Researcher: The binder covers a surface made mostly of loops on a bacterial glutathione-dependent formaldehyde-activating enzyme.

The target sequence is: MKTTEISCLCGTVKVQLTGHPITQFYCHCDDCQATSGGAYIGVAVYPVDAVKIMQGELTTWTLKSLPRQRCAVCGTHVMAEVPGLAQVGIKANLLPKGEFKPDFHLHCRYAVLPVKDDLPHFKDLPASFGGTDGTSNW

The starting minibinder, 63 residues long, is: DIQEEFARNHGFKNLEELDAFLESFLSKTPEEKSEILSEMGYTEKDKEKFFLVLKKHVFSDMQ

The predicted pose of the binder on its target:
């Protein structure tokens, strides 16, 4: 059973991740841009039972329907809950180098920076997320 | 559109009513969510469609 440990910038919050993520992607939506301060954000989604807070306190704030959590001390944005699905989106920049392996880009309609790679660039959402699989031409 | 299809097939008047139900569902405790799904009498296939609709709702709301 694979175990991965991640930490906030200051080291106060430590989280253990068990197993492999269900899905991994880049999100270009306005919410991700605004809440994390990036042009787009990497996310690795785990089952809620695979995510254990080993140390430290997180503060929660809810933007629209997504509860988001950051270190209570340094503010590192660690994760967002995916309500109703029993899943957690881990901010991929906290994973050990080389472990984030995104499969696609979401919400490319809202992108501030097109990324030219070999991944699918979904304009909105893939069918696996209830979308149309429409892509952007990047 | 999976939301429109789901609304028609499960007795929602329109998409606004479905969206309100989904928002209410998201605010429930895990125990309450389990009770709601049980009480609705959904088949396993209906539950799969419900969760796909819920997933789309959540990830679309991030815009």
């Amino acid at each position: 059973m694979k175990t991965t440990e991640i930490s906030c910038l200051c080291g106060t919050v430590k989280v253990q991740l068990t197993g492999h993520p269900i899905t991994q992607f880049y999100c270009h939506c306005d919410d991700c841009q605004a809440t994390s301060g990036g042009a787009y954000i990497g996310v690795a989604v785990y089952p809620v039972d695979a995510v254990k807070i080993m140390q430290g306190e997180l503060t929660t704030w809810t933007l629209k329907s997504l509860p988001r959590q950051r270190c209570a001390v340094c503010g590192t944005h660690v994760m967002a809950e995916v309500p109703g699905l029993a899943q957690v989106g881990i901010k991929a920049n906290l994973l050990p180098k080389g472990e984030f392996k995104p499969d696609f880009h979401l919400h490319c309609r809202y992108a501030v920076l097109p990324v030219k790679d070999d991944l699918p660039h979904f304009k909105d959402l893939p069918a696996s997320f209830g979308g149309t699989d429409g892509t952007s031409n990047w | 559109d999976i939301q429109e299809e789901f609304a028609r097939n499960h007795g929602f008047k329109n998409l606004e009513e479905l969206d309100a139900f989904l928002e209410s569902f998201l605010s429930k405790t895990p125990e309450e969510k389990s009770e709601i799904l049980s009480e609705m009498g959904y088949t396993e296939k209906d539950k799969e469609k419900f969760f796909l609709v819920l997933k789309k709702h959540v990830f679309s709301d991030m815009q």

Modeller: The binder's fourth helix meets a largely nonpolar patch that includes target Val82, Leu85, Leu125 and Phe129, while its tail reaches target Asp31, His107 and Tyr110. All structures and binding effects here are a model's plausible guesses, not measurements.

Researcher: Binder Leu52, in that helix, rests on target Phe129 and Gly130. How would affinity compare with arginine in place of Leu52?

Modeller: Predicted affinity is far lower, and the variant cannot be placed reliably. A charge probably suits this nonpolar spot poorly.

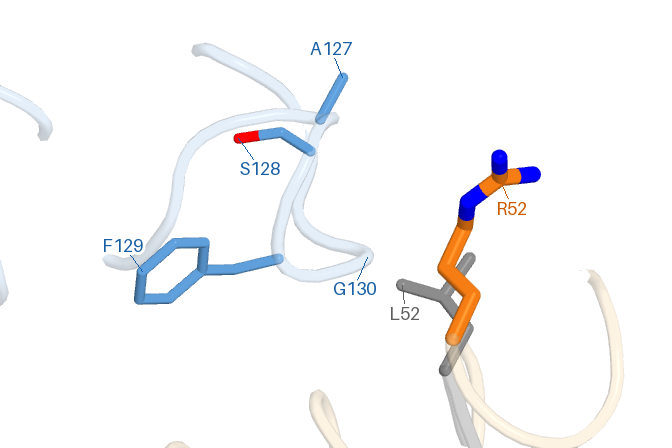
Arginine (orange) in place of Leu52 (gray), with target Phe129 and Gly130 (blue). In every panel, a dashed line is a polar contact in that particular model; the description keeps to bonds found in a majority of the models.

Researcher: Binder Phe59 touches target Val82, Leu125 and Phe129, and its backbone hydrogen-bonds to His107. Would I regret ordering leucine in place of Phe59?

Modeller: Probably; modelled binding gets worse. No dependable pose emerges, but leucine may be too small for a site that holds an aromatic ring.

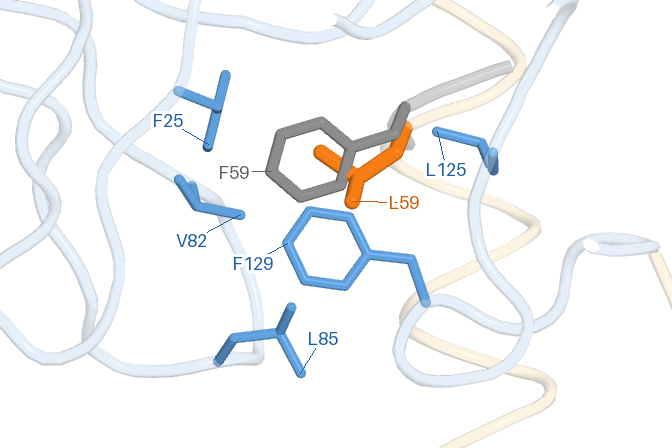
Leucine in place of Phe59, near target Val82, Leu125 and Phe129.

Researcher: Binder Phe51 grazes target Gly84 and Leu85; binder Lys55 lies against target Leu85 and Phe129. Up, down or flat with threonine in place of Phe51 and tyrosine in place of Lys55?

Modeller: Down, by prediction. The binding arrangement becomes uncertain, and either replacement could be responsible.

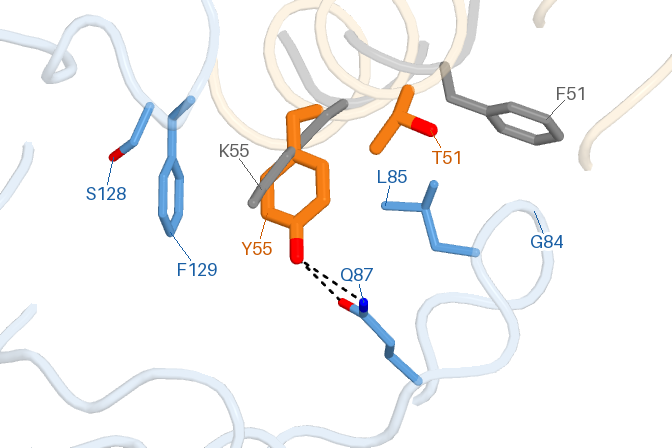
Threonine in place of Phe51 and tyrosine in place of Lys55, near target Leu85 and Phe129.

Researcher: Does serine in place of Lys56, which touches target Gly130, leave affinity intact?

Modeller: No, computed affinity drops, with no settled pose. Serine may be too short to reach that target loop.

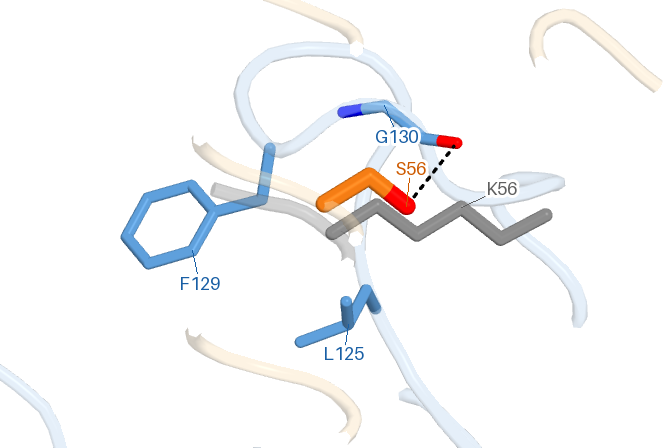
Serine in place of Lys56, near target Phe129 and Gly130.

Researcher: In the binder's tail, Met62 touches target Cys29 and Leu66 and shares a backbone hydrogen bond with Asp31. How would asparagine in place of Met62 compare?

Modeller: Lower affinity is expected. The variant's position is unclear, but a short polar side chain plausibly sacrifices methionine's nonpolar contact.

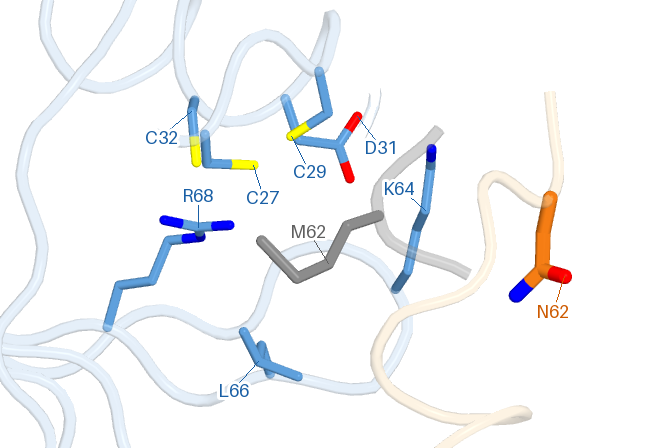
Asparagine in place of Met62, overlaid on the parent's pose near target Cys29 and Leu66.

Researcher: Binder Leu54 touches target Gly84; binder Asp61 hydrogen-bonds to target Lys64 and Ser65. Would I regret isoleucine in place of Leu54 with serine in place of Asp61?

Modeller: Not really; predicted binding is about the same, so the parent sequence stays. Ile54 adds target Leu85, while Ser61 keeps only its backbone bond to target Lys64. Gains and losses may cancel.

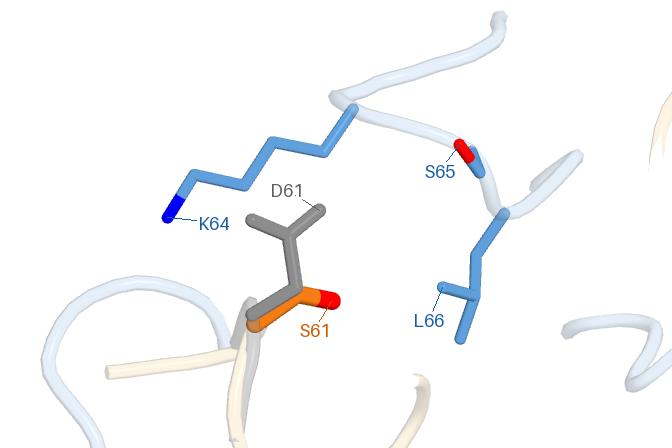
Serine in place of Asp61, near target Lys64 and Ser65.

Researcher: The binder's terminal Gln63 touches target His107 and hydrogen-bonds to Tyr110. Up, down or flat with arginine in place of Gln63?

Modeller: Up in the predictions, and this becomes the parent sequence. Arg63 lies against target Tyr110 and makes a backbone-to-backbone bond with Asp30, though binder Asp61 loses its bonds to target Ser65. Positive charge may suit the target's acidic Asp30 and Asp31.

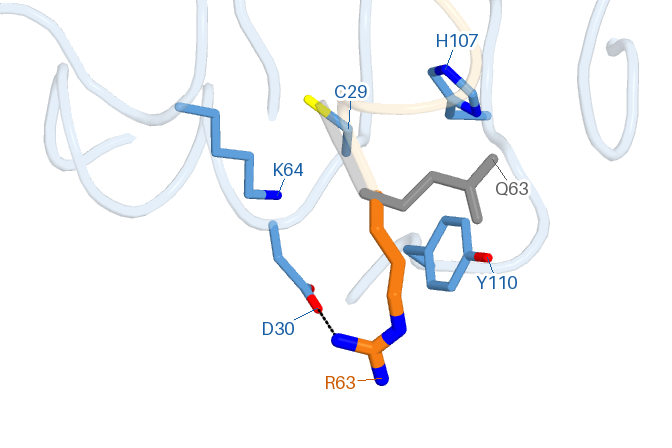
Arginine in place of Gln63, near target Asp30 and Tyr110.

Researcher: Binder Lys55 meets target Leu85 and Phe129; binder Val58 now just brushes target Leu66, Val82 and Pro83. Does affinity survive arginine in place of Lys55 and isoleucine in place of Val58?

Modeller: Yes, modelled affinity is roughly unchanged, and neither is kept. Arg55 adds a hydrogen bond to target Gln87, and Ile58 meets target Val82 and Leu85. Both preserve the original chemistry, and the extra contacts bring no evident benefit.

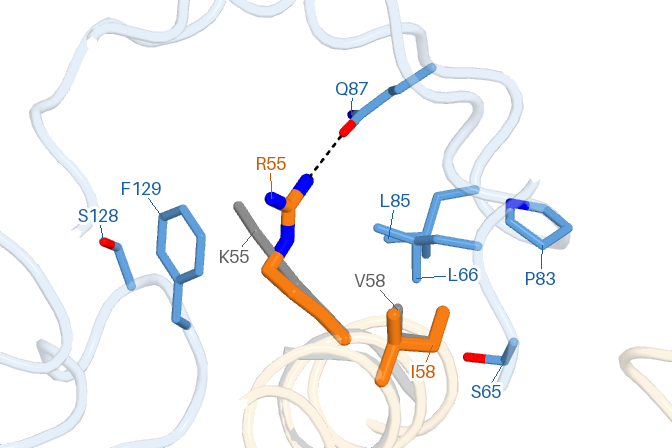
Arginine in place of Lys55 and isoleucine in place of Val58, near target Leu85 and Gln87.

Researcher: Binder Leu26, in the second helix, touches target Pro83, and binder Arg63 holds target Asp30 and Tyr110. How would serine in place of Leu26 with leucine in place of Arg63 compare?

Modeller: Predicted affinity is lower. Ser26 only skims target Pro83 and Gly84, and Leu63 moves to target Phe25 and Lys91. Either the thinner contact or the displaced tail could account for it.

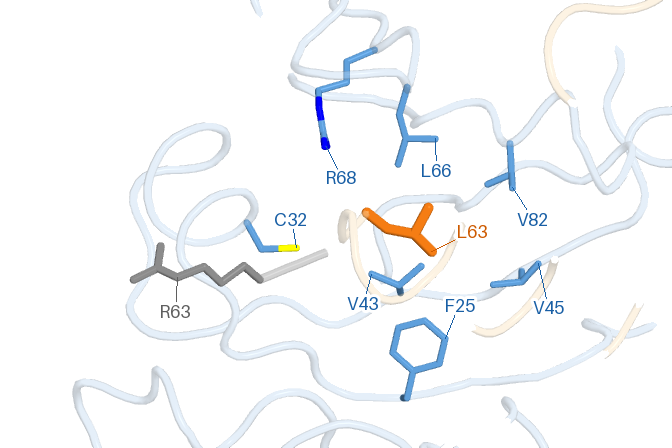
Leucine in place of Arg63, with the parent overlaid on the new pose near target Phe25.

Researcher: Binder Phe59 sits among target Val82, Leu125 and Phe129, and binder Asp61 against target Lys64. Would I regret tyrosine in place of Phe59 with isoleucine in place of Asp61?

Modeller: No, computed binding improves, and both enter the parent sequence. Tyr59 keeps the ring's contacts and adds target Phe25; Ile61 adds target Leu66. Binder Glu23 also gains a hydrogen bond to target Ser65, while binder Met62 leaves target Cys29. Broader nonpolar contact may help, though neither replacement can be credited alone.

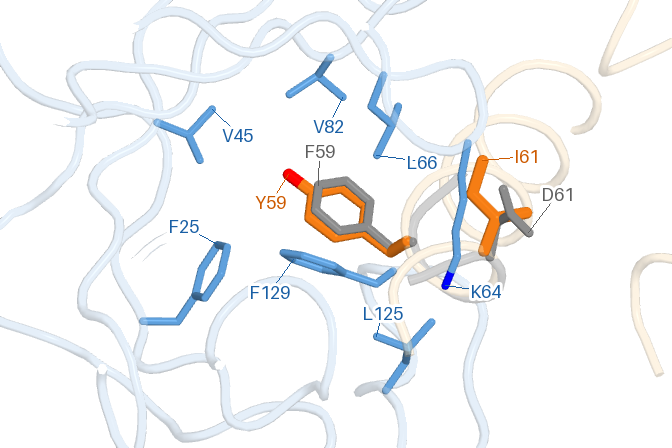
Tyrosine in place of Phe59 and isoleucine in place of Asp61, near target Phe25 and Leu66.

Researcher: Binder Lys28, in a loop, has no lasting target contact, whereas binder Arg63 meets target Asp30 and Tyr110. Up, down or flat with histidine in place of Lys28 and glutamine in place of Arg63?

Modeller: Down, as modelled. Gln63 keeps the backbone bond to target Asp30 and hydrogen-bonds to Tyr110, so contacts don't explain it. Lost positive charge might.

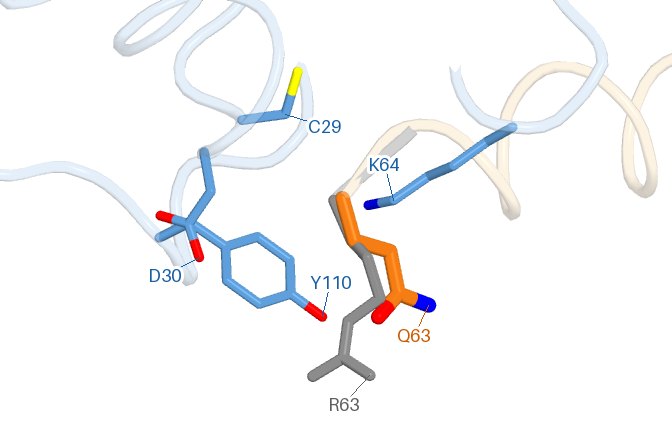
Glutamine in place of Arg63, near target Asp30 and Tyr110.

Researcher: With binder Phe51 grazing target Gly84 and Leu85, and binder Arg63 as before, do threonine in place of Phe51 and tyrosine in place of Arg63 leave affinity intact?

Modeller: No, predicted affinity falls sharply. Thr51 makes no consistent contact, and Tyr63 trades target Asp30 and Tyr110 for Cys29 and His107. Binder Ile61 and Met62 lose contacts too, suggesting a disturbed tail, though Thr51 may contribute.

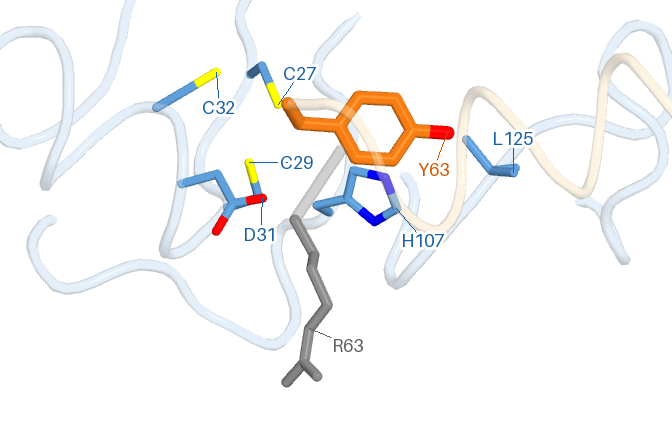
Tyrosine in place of Arg63, with the parent overlaid on the new pose near target Cys29 and His107.

Researcher: Binder Leu54 now rests on target Gly84 and Leu85, which binder Phe51 skims. How would leucine in place of Phe51 with isoleucine in place of Leu54 compare?

Modeller: Expected affinity is lower. Ile54 keeps both contacts, and Leu51 brushes only target Leu85. Such small differences leave the cause unclear.

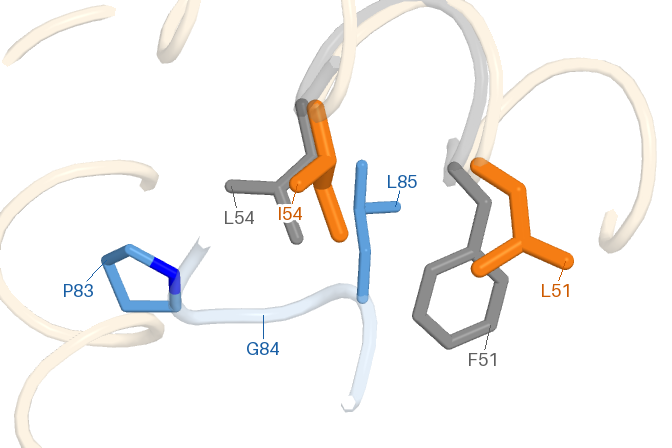
Leucine in place of Phe51 and isoleucine in place of Leu54, near target Gly84 and Leu85.

Researcher: Binder Ile2, in the first helix, touches target Gly130; binder Glu23 bonds to target Ser65. Would I regret tyrosine in place of Ile2 with glutamine in place of Glu23?

Modeller: Probably; modelled binding weakens. Both contacts persist, and Tyr2 adds a hydrogen bond to the backbone of target Gly130, so the contacts offer no explanation.

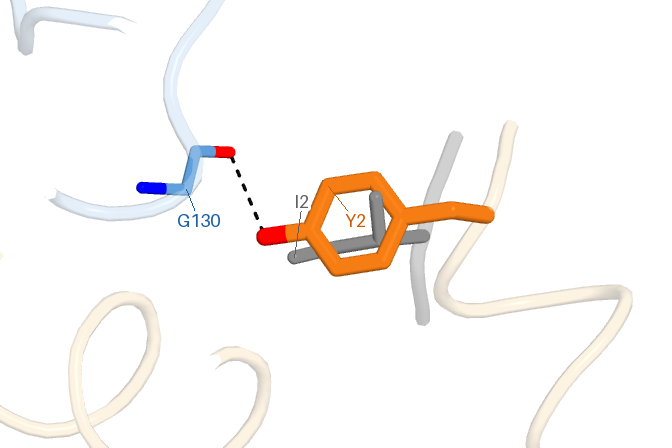
Tyrosine in place of Ile2, near target Gly130.

Researcher: Binder Lys33, in the third helix, touches target Gly84; binder Lys56 touches target Gly130. Up, down or flat with isoleucine in place of Lys33 and tyrosine in place of Lys56?

Modeller: Up, by prediction, and both join the parent sequence. Ile33 stays on target Gly84, while Tyr56 spreads across target Leu125, Phe129, Gly130 and Gly131. Binder Pro30 also settles against target Gly84, Leu85 and Ala86. Fuller coverage of both loops probably helps, but each replacement's share is unknown.

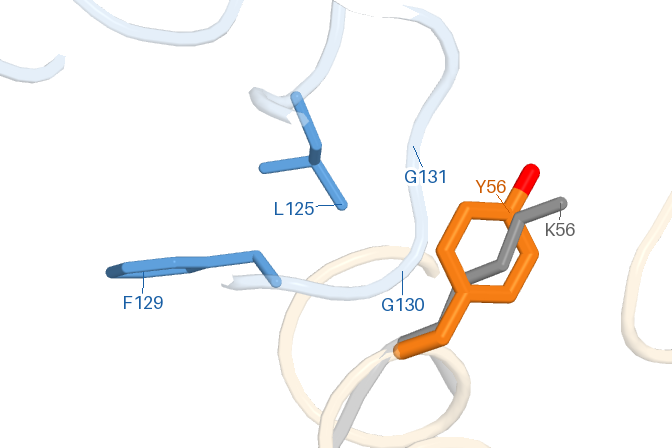
Tyrosine in place of Lys56, near target Leu125, Phe129, Gly130 and Gly131.

Researcher: Binder Glu16, in the second helix, makes no regular target contact; binder Leu52 meets target Phe129 and Gly130. Is affinity intact with aspartate in place of Glu16 and methionine in place of Leu52?

Modeller: Yes, computed affinity is about level, and the parent sequence stands. Met52 keeps those contacts and adds target Ser128, apparently serving as another nonpolar side chain of similar size.

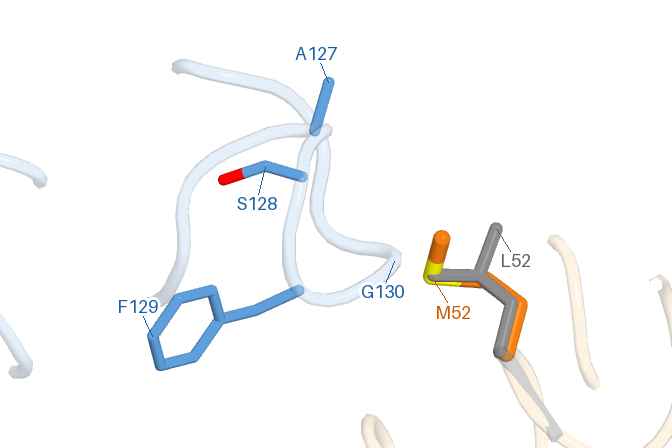
Methionine in place of Leu52, near target Ser128, Phe129 and Gly130.

Researcher: Binder Leu52 still meets target Phe129 and Gly130; binder Lys55 touches target Leu85 and Phe129 and now bonds to the Ser128 backbone. How would glutamate in place of Leu52 with methionine in place of Lys55 compare?

Modeller: Predicted affinity is lower. Glu52 has no stable contact, and Met55 keeps the nonpolar contacts without the hydrogen bond. Charge at binder position 52 may again be unwelcome, though the lost bond could also matter.

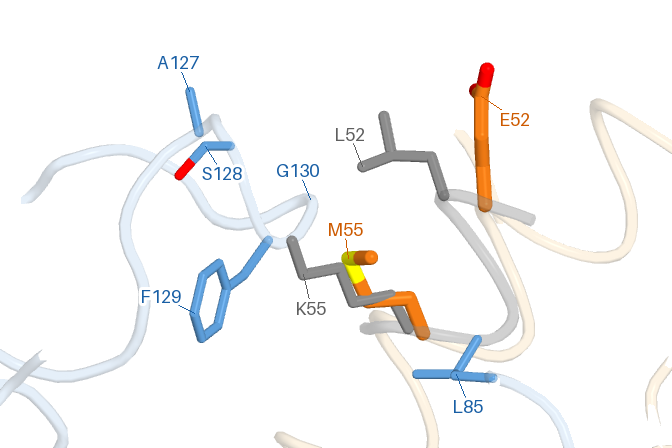
Glutamate in place of Leu52 and methionine in place of Lys55, near target Ser128 and Phe129.

Researcher: Which design comes out best overall?

Modeller: The one carrying Ile33, Tyr56, Tyr59, Ile61 and Arg63, which has a confidently modelled interface and is predicted to bind far better than the start: DIQEEFARNHGFKNLEELDAFLESFLSKTPEEISEILSEMGYTEKDKEKFFLVLKYHVYSIMR

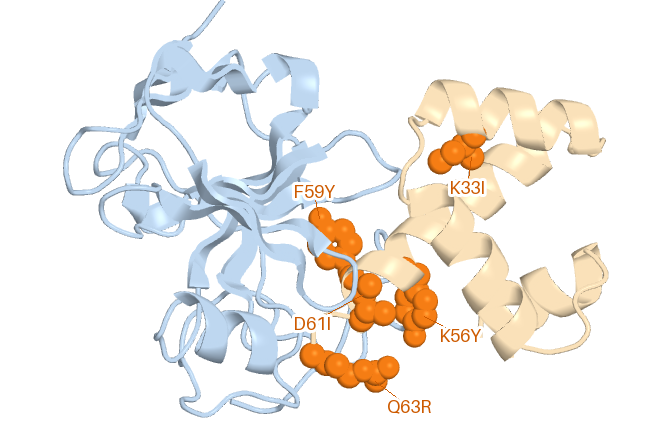
The final complex, with the target pale blue, the binder pale orange and its changed side chains as orange spheres.

Researcher: What does this target want from a binder?

Modeller: The predictions favor a largely nonpolar fourth helix over target Leu125, Phe129 and Gly130, with leucine or methionine at binder position 52, a large side chain such as tyrosine at 56 and an aromatic ring at 59. Lysine or arginine suits 55. Toward the tail, they favor isoleucine at 61 and methionine at 62 against target Leu66, then arginine at 63 beside target Asp30 and Asp31. Support for binder Ile33, Tyr56, Tyr59 and Ile61 comes only from paired replacements.

They argue against charge at binder position 52, smaller side chains at 56 and 59, a short polar one at 62, and giving up Arg63. Binder Phe51 seems worth keeping too, although it is never replaced alone.